A tryptophan sits on a helix of our target, a helix-turn-helix domain-containing protein from Francisella, offering its broad ring to a nanobody.

Target sequence: MKSKTQMILEHLQRGDTLSTWEAIQLYKSTRLPAVVKVLSNRGYQIENISPSKNRFGVYRLIKSKNNQTQH

Starting nanobody: EVQLVESGGGTVQPGGSLRLSCEVSGTDIRINSMGWDRQAPGKQRELVATISRRGRTAYADSVKGRFAISRDKDKNTVYLEMNNLKPEDTAVYYCDVLIRDLPSGRYTFSWGQGTQVTVSS

Predicted starting complex, target first:
Amino acid sequence: MKSKTQMILEHLQRGDTLSTWEAIQLYKSTRLPAVVKVLSNRGYQIENISPSKNRFGVYRLIKSKNNQTQH
Amino acid sequence: EVQLVESGGGTVQPGGSLRLSCEVSGTDIRINSMGWDRQAPGKQRELVATISRRGRTAYADSVKGRFAISRDKDKNTVYLEMNNLKPEDTAVYYCDVLIRDLPSGRYTFSWGQGTQVTVSS
Repeated sequence: MKSKTQMILEHLQRGDTLSTWEAIQLYKSTRLPAVVKVLSNRGYQIENISPSKNRFGVYRLIKSKNNQTQH
Repeated sequence: EVQLVESGGGTVQPGGSLRLSCEVSGTDIRINSMGWDRQAPGKQRELVATISRRGRTAYADSVKGRFAISRDKDKNTVYLEMNNLKPEDTAVYYCDVLIRDLPSGRYTFSWGQGTQVTVSS
């Protein structure tokens, strides 16, 4: 059985964004920012792309600094 | 400029069904995810369903099994099928999209004017 952290990583690796709301509904993970912190400490580059501080966070995985894609 | 046109609201009896639609148009944009919020009188606005660019759906617990979100892959249109409607579903429903402006790479949330759904006995 995969951990919530692993399921969230695989979600992001497929190229989808993930909001804090979606993480709760899909993965029962109420602490997406903490999961993002764990993944960042493991070397994954994850950014919060939410355009509004008044709404939930929305996260995506970005390419490493040595391999950037514009598409 | 992004335009969102919502439709499909109305008044129904408990147990009834409605289908909401939202057509999104604009130039040089990519629609990253689409969804539906709702706001009942005196309540905070809440998400009820989202669909990702790749088709992954998510639902609030209060609507799971009764509501279905879908999108037309050939159009920038999102739908919400609402079945077995209950009085607590009464709200203004808003189409909600996360859009990437392709020239700048910046993201914005955009939403429509809302469509009223009323479920009354």

Numbering runs sequentially along each chain. That tryptophan, target W21, meets the binder's framework L47 and CDR2 residues T50 and A58. CDR2 also reaches target R14 and D16, while CDR3 lies against target I49, P51 and R55.

Every structure and binding change here is computed, not measured. Each mutant is built from the best design so far, the incumbent, and compared with it.

## R56N and Y107M

If R56N and Y107M go into the binder, predicted binding weakens sharply. In CDR2, R56 sits near the like-charged target R14, while CDR3's Y107 rests on target I49. The mutant has no reliable placement, so the loss can't be pinned on either swap.

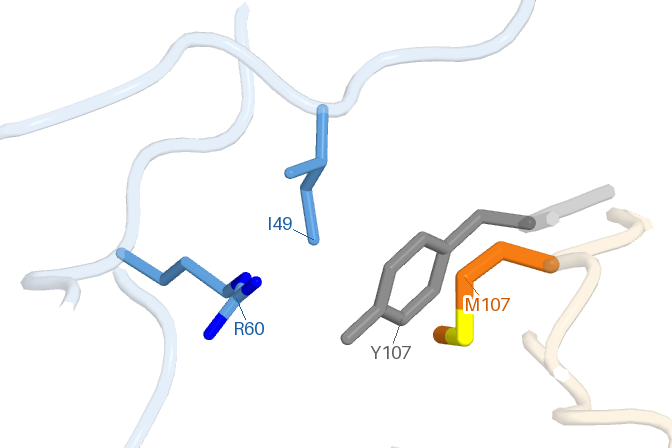
Y107M overlaid on the earlier pose, with the old side chain gray, the new one orange, and target I49 and R60 blue. These views use one predicted model apiece and draw its polar contacts as dashes; the description keeps to bonds found in a majority of the models.

## R56T and F109Y

In the model, R56T with F109Y appears to boost binding. Position 56 trades its proximity to target R14 for contact with target L26, plausibly easing repulsion. In CDR3, Y109 keeps a ring against target P51, though not R55 in this structure, and binder R54 gains a backbone hydrogen bond to target D16. Either swap could be responsible, and both carry forward.

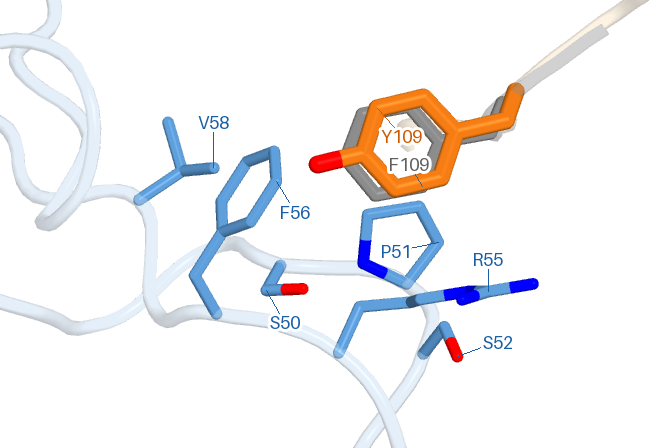
F109Y beside target P51, S52 and R55.

## N32K

With N32K, the binder's predicted rank falls far below the incumbent's. N32, in CDR1, hydrogen-bonds to target T17. Lysine is longer and charged, and may not fit where a short amide does, although the mutant's position is too uncertain to check.

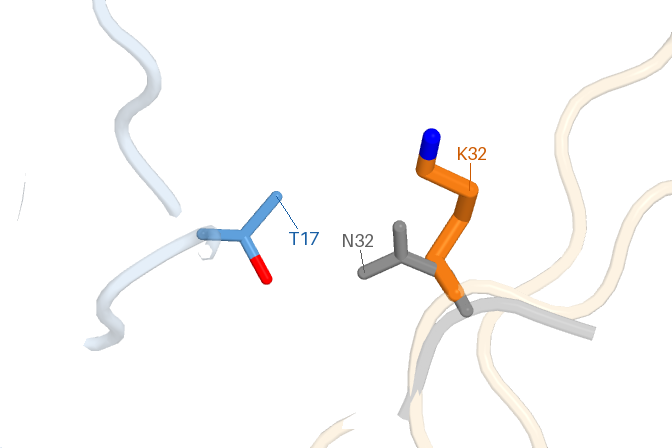
N32K near target T17, overlaid on the earlier pose.

## Y107L

Introduce Y107L, and binding is expected to weaken greatly. The tyrosine lies against target I49, whereas the leucine mutant finds no convincing arrangement. Hydrophobicity alone seems insufficient here, perhaps because leucine lacks a ring's reach and flat face.

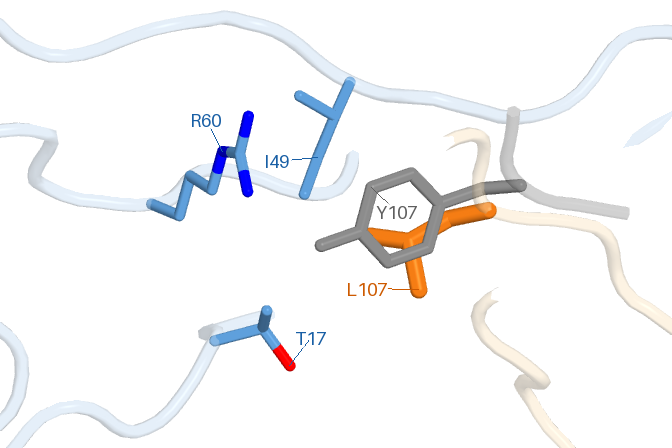
Y107L with target T17, I49 and R60.

## Y109W

Y109W appears to compromise modelled binding severely. Y109 sits against target P51, a familiar pairing of aromatic ring and proline. Tryptophan may be too bulky for that spot, but there is no trustworthy complex to confirm it.

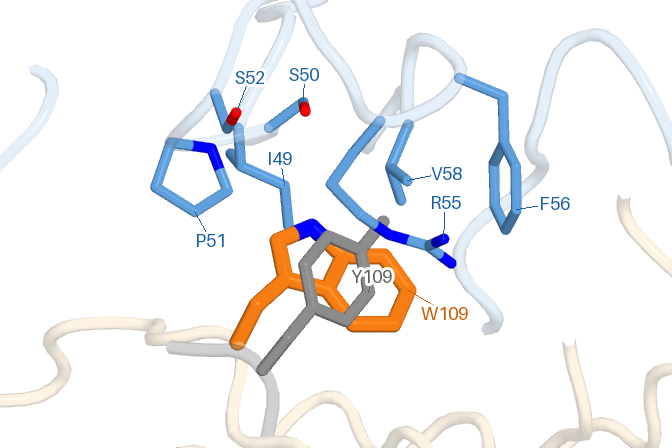
Y109W among target P51, R55 and V58.

## Y107W

With Y107W, the binder is predicted to rank above the incumbent, and the swap is kept. Both rings lean on target I49, so the contacts alone don't explain the gain. The larger indole may cover that hydrophobic side chain more fully.

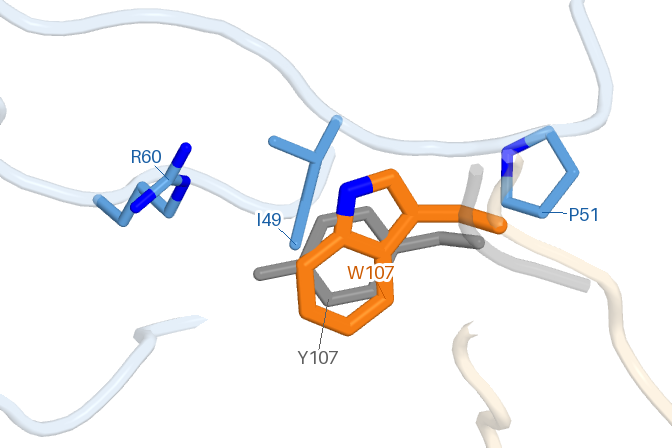
Y107W beside target I49, P51 and R60.

## Y59G and Y109F

If Y59G and Y109F are introduced together, computed binding drops steeply, leaving no dependable pose. In the incumbent, CDR2's Y59 only grazes target W21 and Q25, and Y109 contacts target P51 and R55. Glycine could loosen the CDR2 backbone, or the missing hydroxyl at 109 could matter.

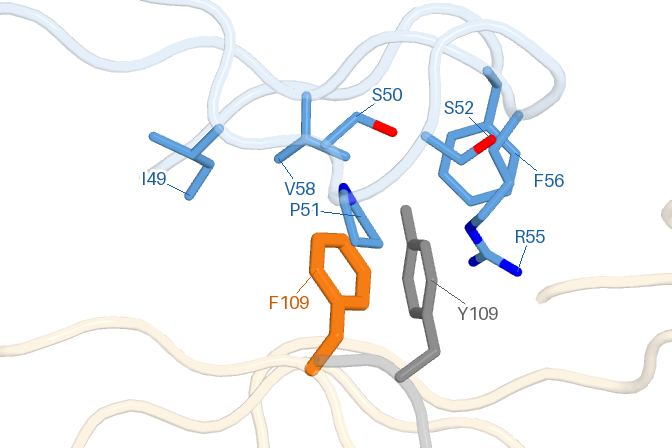
Y109F among target P51, S52 and R55.

## R53E and R54D

By the prediction, R53E with R54D badly compromises binding. R53 merely brushes target D16, but R54 lies against it, makes a backbone hydrogen bond to it, and bonds to the backbone of target R14. The mutant can't be placed reliably. Acids in this part of CDR2 would plausibly repel the target's aspartate.

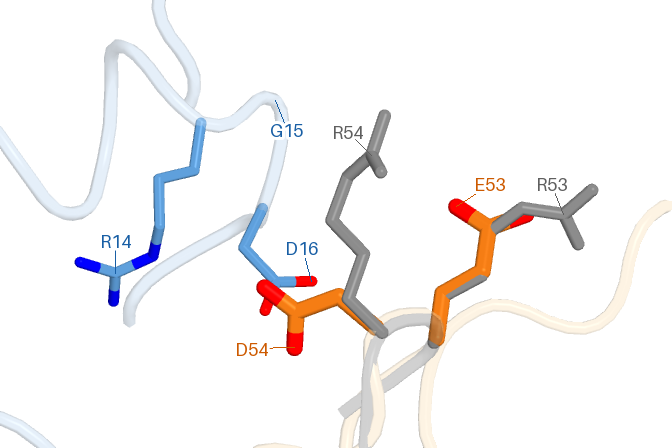
R53E and R54D overlaid on the earlier pose, near target R14, G15 and D16.

## L98I

With L98I, the modelled binder ranks below the incumbent. This CDR3 side chain changes partners, from target P51 to target V58. Isoleucine has leucine's size but branches closer to the backbone, which suggests that shape matters for meeting the proline.

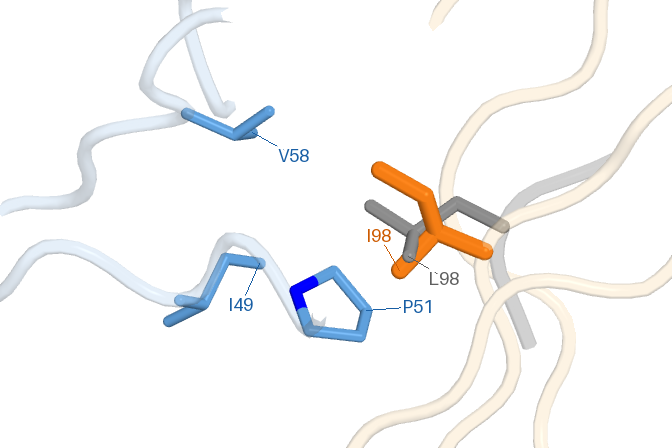
L98I with target I49, P51 and V58.

## S52D and Y109V

Put in S52D and Y109V, and predicted binding weakens. Binder S52, in CDR2, hydrogen-bonds to target D16. Aspartate gains a salt bridge to target R14 but presses its negative charge against that same D16.

V109 keeps target P51, adds target N54 and a backbone bond with target S52, and loses target R55. Binder D96 also loses its salt bridge to that arginine, so either swap could be costly.

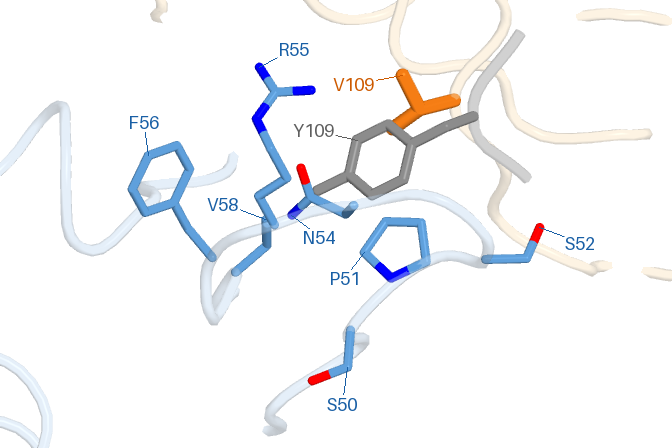
Y109V near target P51, S52, N54 and R55.

## S52Y

S52Y appears to do heavy damage to computed binding. Instead of serine's hydrogen bond to target D16, tyrosine contacts target H11, D16 and E22, hydrogen-bonding to the last. The nanobody shifts: its T50 loses target W21 and E22, and its L47 trades target F56 for Q25. The big ring seems to win contacts at its neighbours' expense.

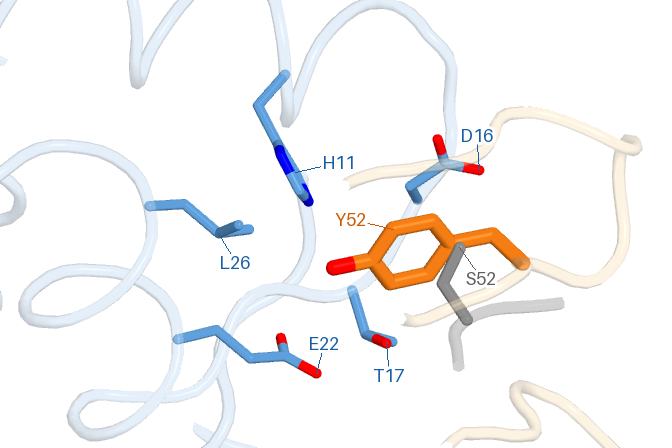
S52Y among target H11, D16 and E22.

## T50A

With T50A, the binder is expected to trail the incumbent. Threonine touches target W21 and E22 and hydrogen-bonds to the glutamate, while alanine retains only the tryptophan. Binder A58 picks up contact with target W21, but that apparently can't replace the hydroxyl.

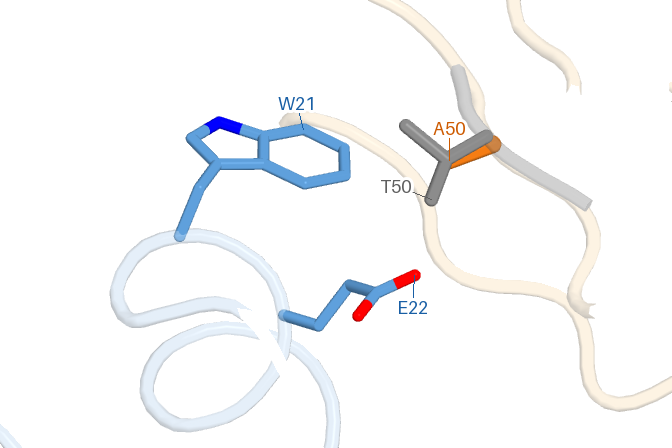
T50A beside target W21 and E22.

## S33T

If S33T is introduced, predicted binding improves, making this the new incumbent. The CDR1 serine has no consistent partner, whereas threonine hydrogen-bonds to target T17. Its extra methyl may help orient the hydroxyl. Binder A58 also gains contact with target W21, and binder W107 with target T17, although framework R45 now approaches the like-charged target R55.

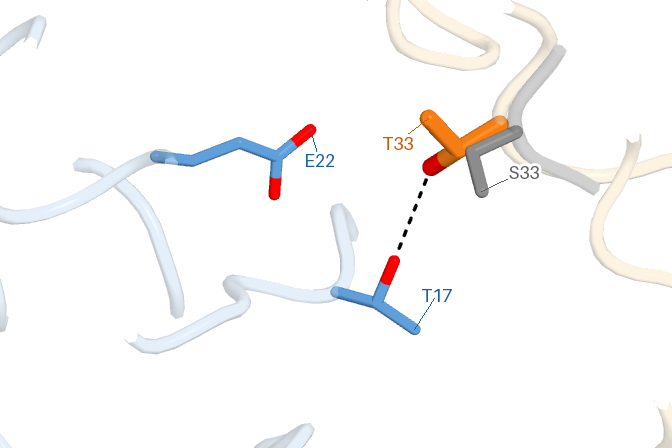
S33T with target T17 and E22.

## R54W and T108Y

In the model, R54W with T108Y appears to weaken binding. W54 rests on target G15 and D16 but lacks arginine's hydrogen bonds to target R14 and D16. In CDR3, T108 bonds to target S52, whereas Y108 just skims target P51. Framework W111 loses target K53 too. Both swaps exchange polar bonds for bulk, and either may hurt.

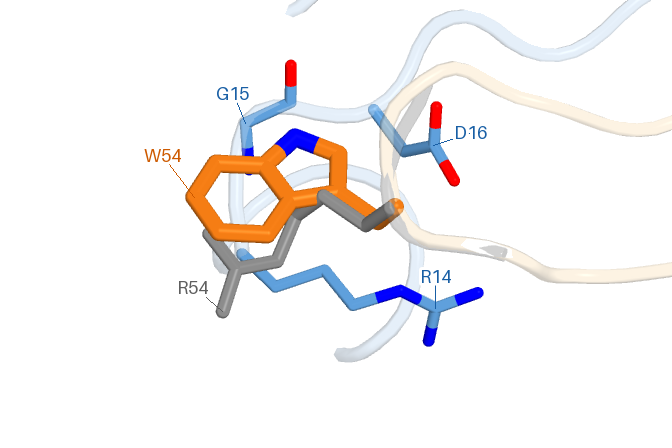
R54W beside target R14, G15 and D16.

## L98N and R100F

With L98N and R100F, the predicted ranking falls far below the incumbent's, and no credible complex emerges. R100F removes a CDR3 charge near target R60, which sounds helpful, but L98N puts a polar amide where leucine meets target P51. Their effects can't be separated.

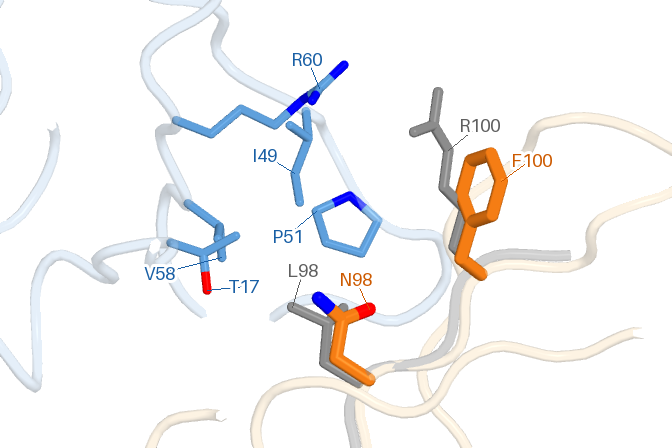
L98N and R100F overlaid on the earlier pose, near target P51 and R60.

## L98Y

Introduce L98Y, and modelled binding weakens dramatically. Tyrosine keeps leucine's contact with target P51 and adds target V58. Binder Y109 gains a hydrogen bond to target R55, but binder D96 loses its salt bridge there, and binder W107 leaves target T17. The extra bulk probably disturbs the surrounding CDR3 fit.

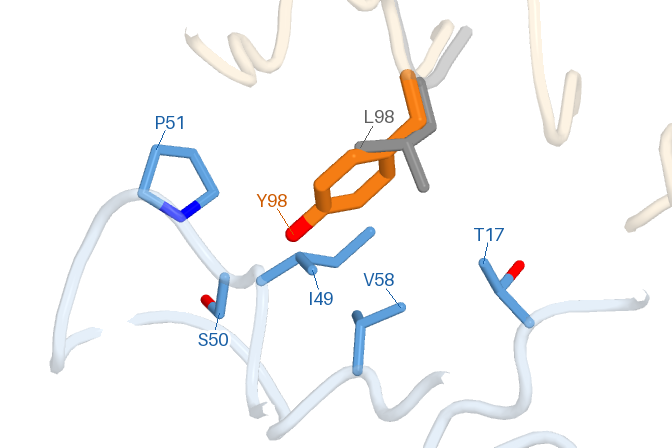
L98Y among target T17, P51 and V58.

## A58L and L98P

Together, A58L and L98P appear to compromise predicted binding severely. A58 nestles among target W21, Q25 and L26, where leucine may not fit. Proline could distort CDR3 where L98 meets target P51. With the mutant's placement unresolved, both remain guesses.

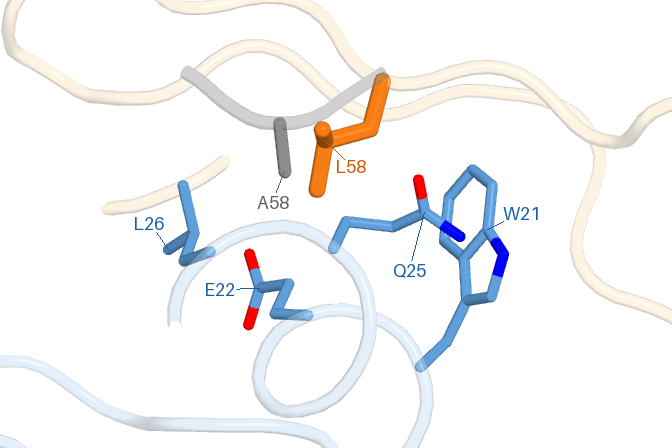
A58L beside target W21, Q25 and L26.

## W107Y

With the reversion W107Y, the binder is computed to rank below the incumbent. W107 by now spans target T17, I49, P51 and R60, and pairs backbone to backbone with target S52. Tyrosine keeps only target I49 and R60, supporting the idea that the broader ring matters.

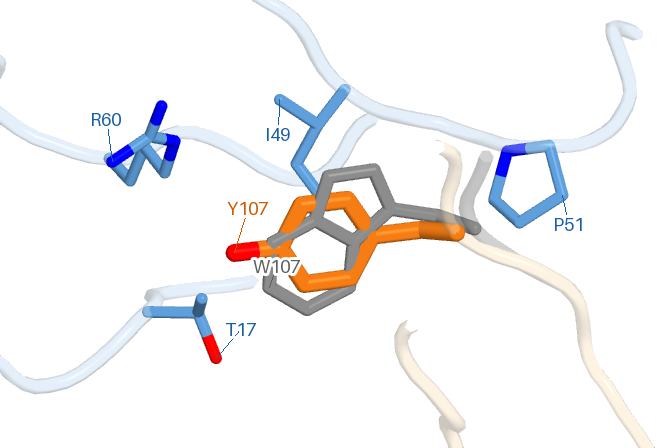
W107Y with target T17, I49, P51 and R60.

## S52N and W107Q

If S52N and W107Q go in, expected binding drops steeply. Binder N52 loses serine's hydrogen bond to target D16, and Q107 keeps only target I49 of tryptophan's partners. Binder R54 exchanges its backbone bond to target D16 for a salt bridge, and binder N32 loses its bond to target T17. Either swap could drive the decline.

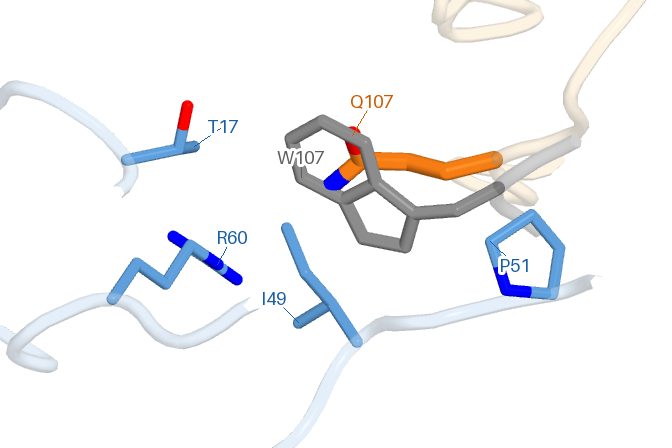
W107Q near target T17, I49, P51 and R60.

## What this target wants

The best design carries S33T, R56T, Y107W and F109Y. It is predicted to bind far better than the start, with moderate confidence in its modelled interface.

Final sequence: EVQLVESGGGTVQPGGSLRLSCEVSGTDIRINTMGWDRQAPGKQRELVATISRRGTTAYADSVKGRFAISRDKDKNTVYLEMNNLKPEDTAVYYCDVLIRDLPSGRWTYSWGQGTQVTVSS

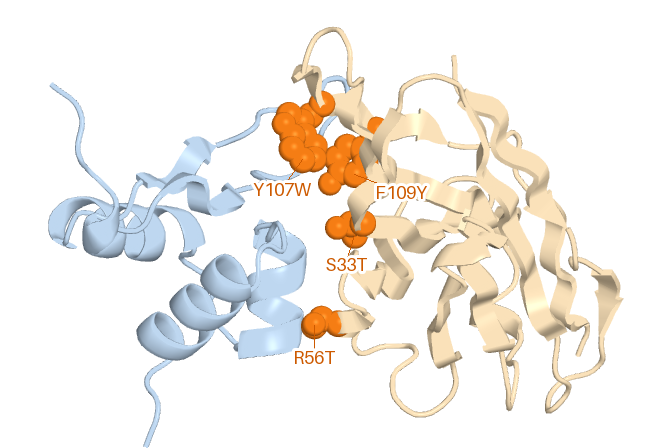
The final complex, with the target pale blue, the binder pale orange and the changed side chains as orange spheres.

Around target I49 and P51, the predictions favor closely fitted hydrophobic and aromatic side chains: tryptophan at binder 107, leucine at 98 and tyrosine at 109. More bulk helps at 107 but hurts at the other two. Nearby, binder D37 and D96 form salt bridges with target R55.

Along target D16, T17 and E22, they favor small hydrogen-bonding residues, namely binder N32, T33, T50 and S52, with R54 bonding alongside. Around target W21 and L26, the best design keeps binder L47 and compact, uncharged residues at 56 and 58.

The predictions argue against a smaller side chain at binder 107, a large ring at 52, lysine at 32 and removing the hydroxyl at 50. Acids facing target D16 also look unfavorable, though that evidence comes only from paired swaps.